Designing a nanobody against a bacterial metallopeptidase domain-containing protein

The surface this nanobody covers on its target, a bacterial metallopeptidase domain-containing protein, is built mostly from helices, with short stretches of strand and loop alongside. Leucines and a valine form a hydrophobic patch, bordered by charged and polar side chains.

Target sequence: MAPPVDPPAFVNIGGKRIPVVVVDAMPGRLAEYDPEKRKIKILRELLQDKQVFRDTLVHEVIHCALDLAGISFNTSGVLSEKIEEQVVTAVETLAAPAIIRVWRI

Starting nanobody sequence: EVQLVESGGGLVQPGGSLRLSCAASDYTFSSYNMGWYRQAPGKGREFVAAINTGGRRIYADSVKGRFTISRDNSKNTVYLQMNSLRAEDTAVYYCAALTRPSWEADYWGQGTQVTVSS

Computed backbone of the complex, before any changes:
Amino acid sequence: MAPPVDPPAFVNIGGKRIPVVVVDAMPGRLAEYDPEKRKIKILRELLQDKQVFRDTLVHEVIHCALDLAGISFNTSGVLSEKIEEQVVTAVETLAAPAIIRVWRI
Amino acid sequence: EVQLVESGGGLVQPGGSLRLSCAASDYTFSSYNMGWYRQAPGKGREFVAAINTGGRRIYADSVKGRFTISRDNSKNTVYLQMNSLRAEDTAVYYCAALTRPSWEADYWGQGTQVTVSS
């Protein structure tokens, strides 16, 4: 059995330190970005698999970026909730792998 | 719209096994993460297990090593093999279709009762 992922305590997004908090319970989802407290919450079970954890964290990082840019449905209403989720999913699935690879050059 | 129908629940003695099935009505089943949750009387709905589209699995600590989630995309079905059942596993078990990658439950089944009692 592989050891659990050791998550970062925070991620830097737009010059801000955004905490990554591991929780033992989260109804109805396994991860979220909390815009009111500006933190990312990850259910402990997600630490079982590195790929699952990474993909999930990237998704929440993108939500945080939209919140910090002031265009999230939570802050300005520039994006509807549905459109925001579509944007985040598109960036996470289509762009993020390429961005990560480019960044490591 | 995704419809999810659970089956396979029942009464079983401690130490026994059950296999739950969840059949999905939607051709796009293979694009969802799938999960199992459970709810004991008077308690909130609790995460049990999830499987992503690539077949990677995660489990609640309370069931790890005893339960196995799997999926068969050709049958639009997700399974939960439950071994070494205990009284505390008694609950209504719900199948869920989860968004990628936030794992938010968009669709729930009706539930199937699992009762572990001697």

Residues are numbered sequentially along each chain, not by an antibody convention. All structures and outcomes here come from computational prediction, and none has been measured in an experiment.

In the starting binder, CDR3 sets W103 on the target's hydrophobic patch and P101 against target H59 and E92. Binder E104 forms a salt bridge with target R29, and binder A105 pairs its backbone with target G28. In CDR2, R56, I58 and Y59 meet the target between L46 and V52. From the framework, F47 rests on target L30, L43 and E45, and K64 touches target M1. Each candidate is made from, and compared with, the best design so far, called the baseline.

1. With Y59H/W103Y, the binder is expected to bind about as tightly as the baseline. In CDR2, histidine keeps the backbone hydrogen bond to target Q48. In CDR3, tryptophan lies against target L30, L46 and V52 and hydrogen-bonds to T56, whereas tyrosine retains only L30 and V52. A smaller aromatic ring seems to cover enough of the patch, at least in this pairing. Neither mutation is kept.

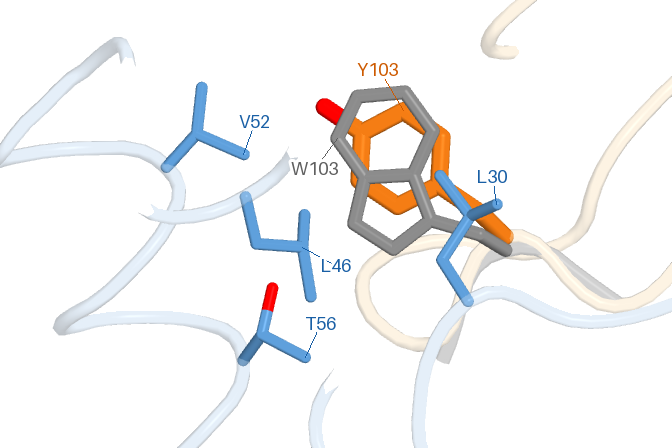
W103Y, with the old side chain in gray, the new one in orange, and target L30, L46, V52 and T56 in blue. In every panel, a dashed line is a polar contact in that particular model; the text follows the consensus of the predictions, so the two can differ.

2. Carrying I58V, the binder is essentially unchanged in predicted binding. Isoleucine at this CDR2 position contacts target L46 and Q48, and valine reaches both, along with E45. Valine is a carbon shorter but still branched and hydrophobic, which probably lets it do the same job. The baseline keeps I58.

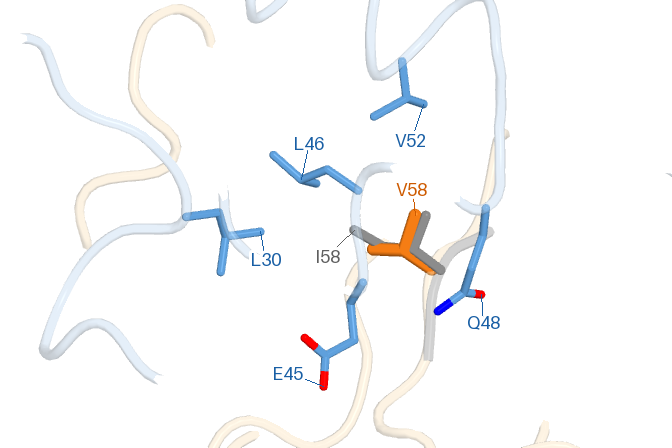
I58V beside target L30, E45, L46, Q48 and V52.

3. The I58S variant is predicted to lose affinity for the target. It cannot be placed reliably on the target, so its contacts are unknown. Serine is small and polar, and plausibly lacks the nonpolar surface that isoleucine and valine offer to target L46. The mutation is dropped.

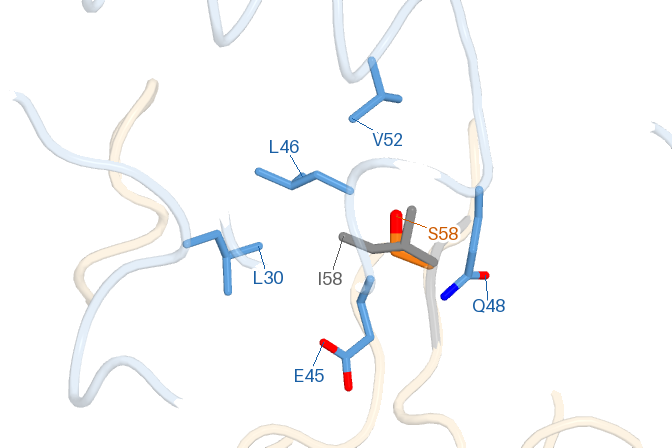
I58S laid onto the earlier design's pose, with target L30, E45, L46, Q48 and V52.

4. With Y59A, binding is expected to be about as tight as before. Binder Y59 hydrogen-bonds to target Q48 through its backbone, and alanine does the same. A main-chain bond can survive the removal of a whole ring, which likely explains the tolerance. The baseline stays as it is.

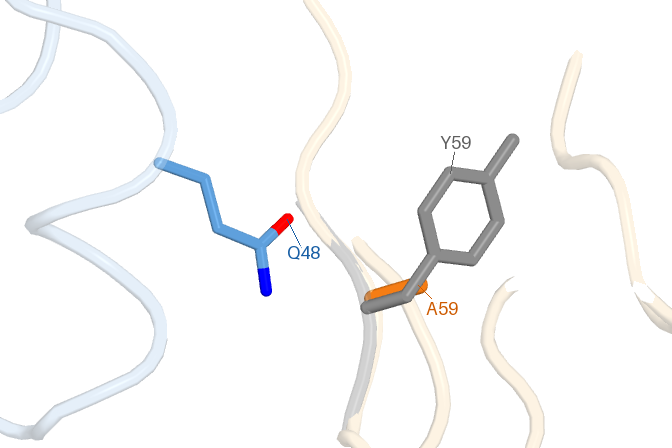
Y59A next to target Q48.

5. Carrying R56F, the binder is impaired in modelled binding. This CDR2 arginine lies along target D49, Q51 and V52, forming a salt bridge with D49 and a hydrogen bond to Q51. The variant has no dependable bound structure, but phenylalanine's side chain can make neither polar interaction, a likely reason for the loss. R56 stays.

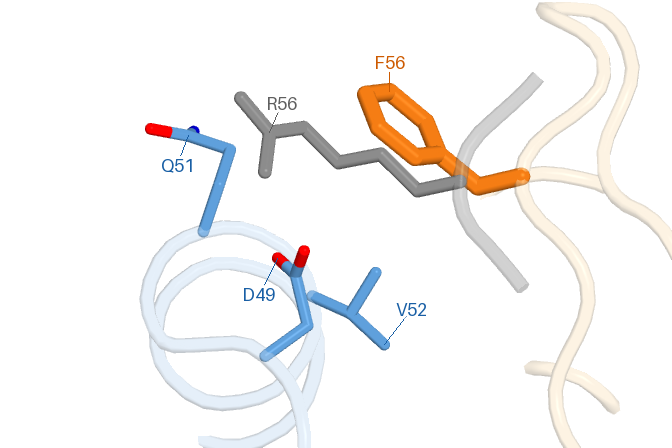
R56F with target D49, Q51 and V52.

6. The R57D/Y59H variant is predicted to keep roughly the baseline's affinity. In CDR2, R57 only grazes target Q48, and the aspartate only grazes target D49, while histidine preserves the backbone bond to Q48. Elsewhere, binder S102 gains a backbone hydrogen bond with target L30, and binder D61 comes near the similarly charged target E45. These effects may offset each other or simply be small. Neither mutation is carried forward.

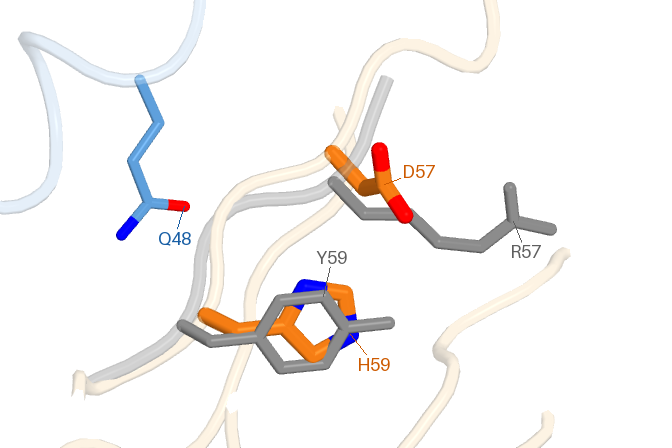
R57D/Y59H near target Q48.

7. With G54D/A105I, the binder is expected to bind more tightly. In CDR2, glycine has no lasting contact with the target, whereas aspartate hydrogen-bonds to target Q51, whose amide suits a carboxylate partner. In CDR3, isoleucine keeps alanine's backbone bond with target G28 and adds packing against that residue. Either addition could account for the gain, since neither is tested alone. This candidate becomes the baseline.

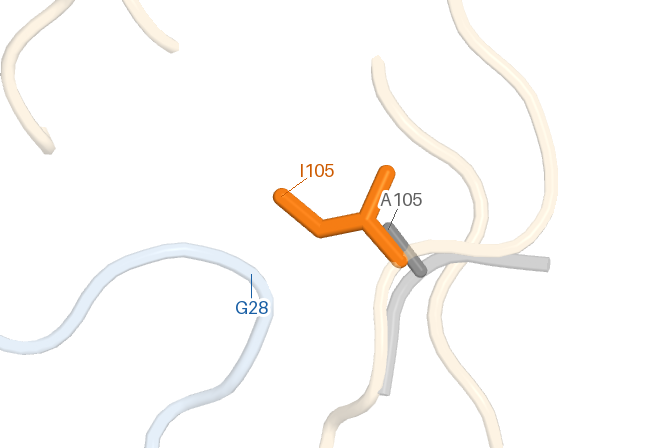
A105I beside target G28.

8. Carrying Y59I, the binder is about level with the new baseline in computed binding. The backbone bond to target Q48 persists with a branched aliphatic side chain in place of the ring. Binder S102 also picks up a hydrogen bond to target E85, with no evident benefit. The mutation is not kept.

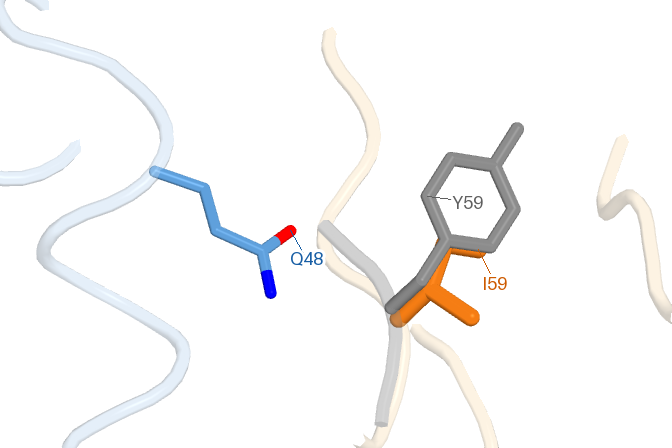
Y59I next to target Q48.

9. The I58N/S102I variant is predicted to lose a great deal of affinity. In the baseline, binder I58 sits against target E45, L46 and Q48, while S102 in CDR3 lightly brushes target R29, L30, A31, H59, E60 and E85. No trustworthy arrangement emerges for the variant. A polar residue at binder position 58 is suspect, given candidate 3, but a bulky hydrophobe in the largely polar surroundings of position 102 could also contribute. Both mutations are discarded.

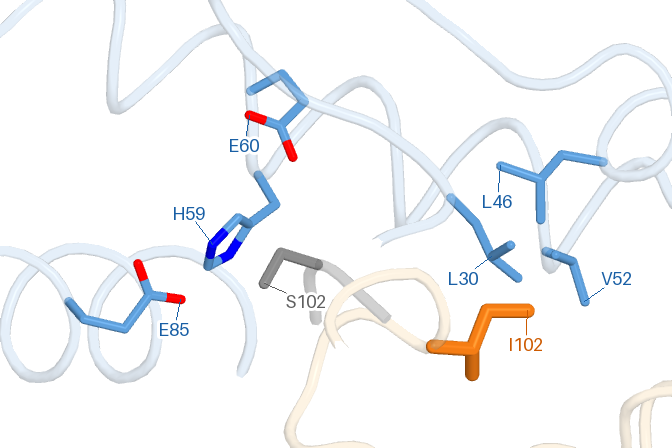
S102I laid onto the earlier design's pose, with target L30, L46, V52, H59, E60 and E85.

10. With I58T, the binder is expected to bind far less tightly. Its placement is uncertain, so the fate of the contacts with target E45, L46 and Q48 cannot be read. Threonine has nearly the shape of valine, which the earlier baseline tolerates, but carries a hydroxyl in place of a methyl group. That comparison suggests the position needs hydrophobic character as well as shape. I58 stays.

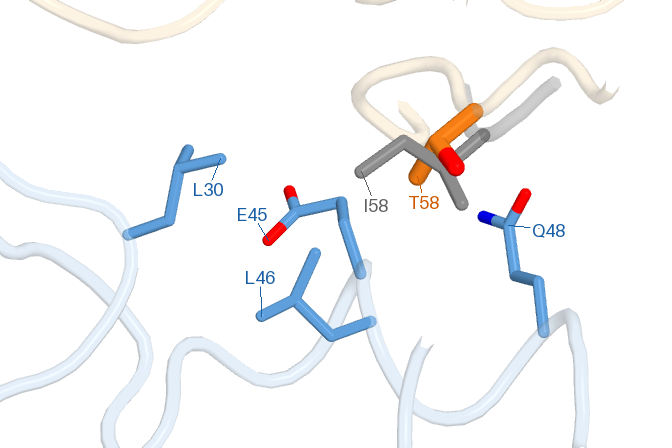
I58T with target L30, E45, L46 and Q48.

11. Carrying Y59H, the binder is improved in predicted binding. The backbone bond to target Q48 is retained, and binder S102 gains a hydrogen bond to target E85. Candidate 8 gains that same bond without improving, so the contacts do not explain this result. Y59H also appears in the neutral candidates 1 and 6, which suggests that its effect depends on the rest of the sequence. It now enters the baseline.

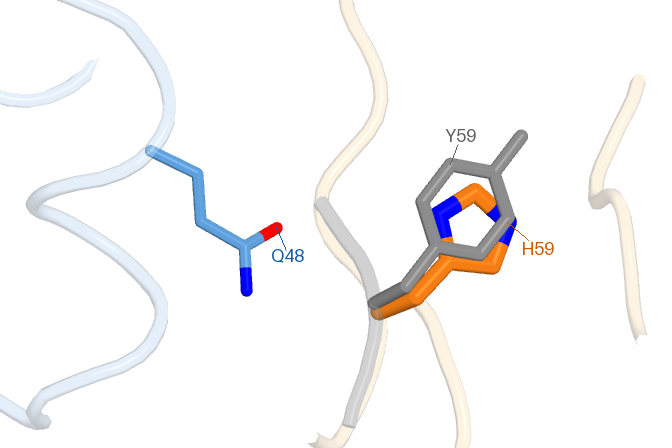
Y59H next to target Q48.

12. The H59Y/S102D variant is computed to lose affinity. Binder position 59 returns to tyrosine and keeps its backbone bond to target Q48. At binder position 102, serine touches the target's own H59 and hydrogen-bonds to target E85. Aspartate keeps the histidine contact and forms a salt bridge with target R29, but brings negative charge close to target E60 and E85. Binder W103 also loses a backbone bond with target L30. Repulsion may outweigh the new salt bridge, although undoing Y59H could explain the loss by itself. Neither mutation is kept.

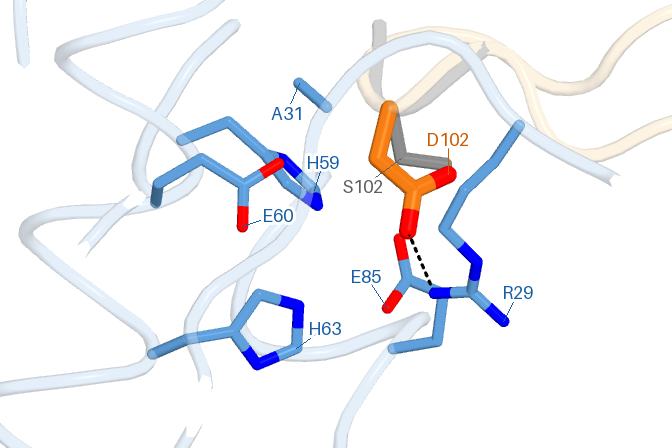
S102D among target R29, A31, H59, E60, H63 and E85.

13. With R56V, the binder is expected to bind less tightly. Valine still touches target D49 and V52, but the salt bridge to D49 and the hydrogen bond to Q51 are gone. The losses spread: binder I58 leaves target L46, and binder W103 and I105 lose their backbone bonds with target L30 and G28, respectively. The arginine's polar contacts appear to help seat both loops, and the baseline retains it.

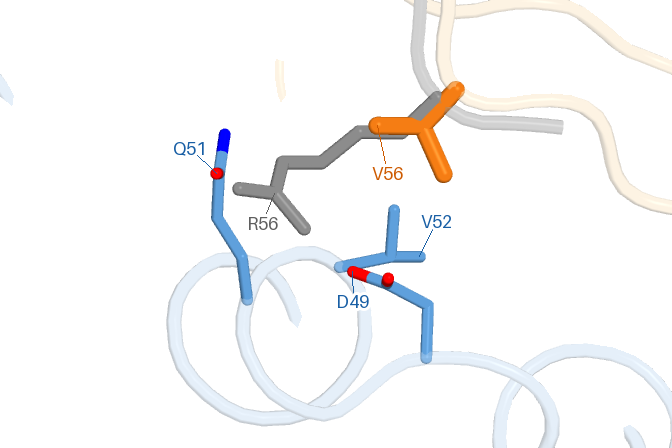
R56V with target D49, Q51 and V52.

14. Carrying P101L, the binder shows little change in modelled binding. This CDR3 proline rests against target H59, T89 and E92. Leucine keeps the first two contacts, and binder S102 loses its bond to target E85. Neither that bond nor the packing against E92 seems essential. The baseline is unchanged.

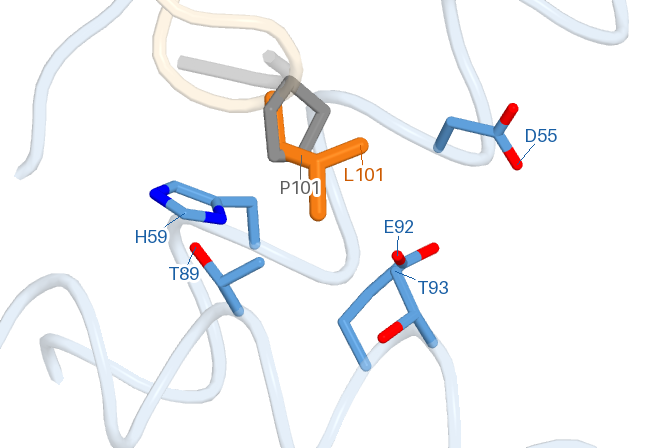
P101L with target D55, H59, T89, E92 and T93.

15. The R56P variant is predicted to suffer a large loss of affinity. No reliable complex is obtained, so the cause must be inferred. Proline cannot replace the arginine's salt bridge to target D49 or its hydrogen bond to target Q51. It also restricts the backbone and may distort CDR2, which could explain a steeper drop than with phenylalanine or valine. The mutation is discarded.

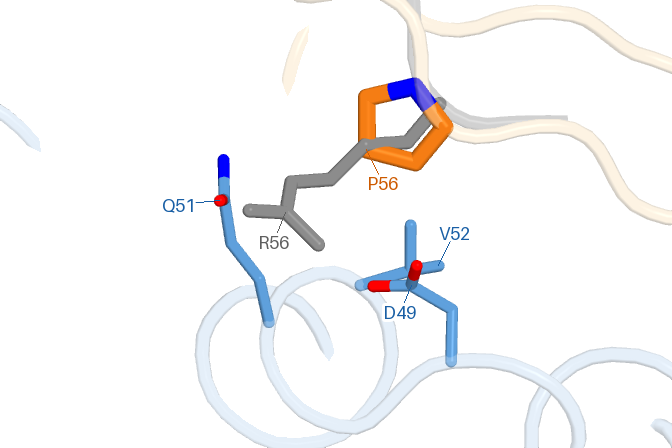
R56P with target D49, Q51 and V52.

16. With S102H, the binder is expected to bind about as tightly as the baseline. Serine contacts target H59 and hydrogen-bonds to target E85. Histidine instead hydrogen-bonds to target H59 and lies against both it and target E60. One polar interaction seems to substitute for another, without adding negative charge near the glutamates. S102 stays.

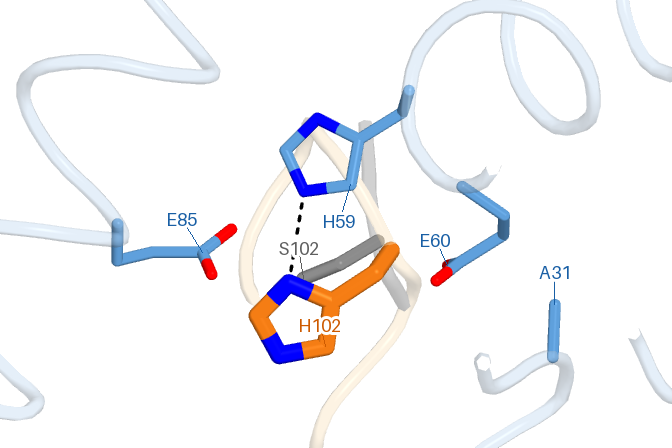
S102H among target A31, H59, E60 and E85.

17. Carrying P101G, the binder is greatly improved in predicted binding. Glycine gives up proline's packing against target H59, T89 and E92, and only skims target T56, H59, E60 and E92. The new bonds appear next door, where binder S102 pairs its backbone with target L30 and A31 and hydrogen-bonds to target E60, releasing target H59 and E85. Binder R56 also loses contact with target V52. Because leucine removes the proline ring without benefit, it is probably glycine's small size or unusual flexibility that lets CDR3 settle against the target's backbone. The mutation is kept.

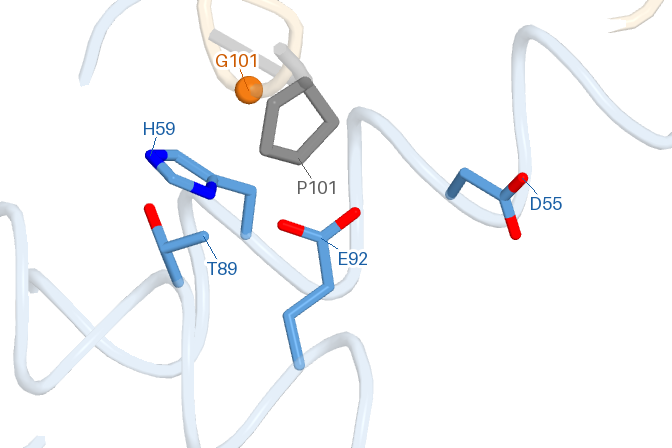
P101G with target D55, H59, T89 and E92.

The best design overall is candidate 17, which carries G54D/Y59H/P101G/A105I relative to the start. It is predicted to bind far better than the starting nanobody, and its interface is modelled with confidence.

Final sequence: EVQLVESGGGLVQPGGSLRLSCAASDYTFSSYNMGWYRQAPGKGREFVAAINTDGRRIHADSVKGRFTISRDNSKNTVYLQMNSLRAEDTAVYYCAALTRGSWEIDYWGQGTQVTVSS

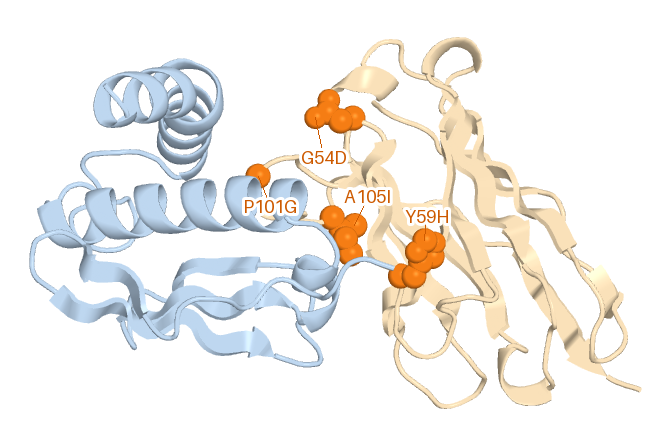
The whole final complex, with the target in pale blue, the binder in pale orange, and the side chains that differ from the start as orange spheres.

Against this target, the predictions favor a CDR2 with arginine at position 56, paired with target D49 and Q51, and a branched hydrophobic residue, isoleucine or valine, at position 58 against target L46. Binder position 59 holds target Q48 through its backbone and accepts varied side chains, with histidine preferred in the later background. Binder D54 and I105 are favored as a pair, reaching target Q51 and G28.

In CDR3, the predictions favor glycine at position 101 followed by an uncharged polar residue such as serine, which lets the loop pair with the backbone of target L30 and A31. An aromatic residue at binder position 103 covers the hydrophobic patch. Binder F47, K64 and E104 keep their contacts in the final design, but no candidate tests them.

The predictions disfavor replacing binder R56 with a nonpolar residue, above all proline, and putting a polar side chain at position 58. Aspartate and isoleucine at binder position 102 also call for caution, although each is seen only alongside another mutation.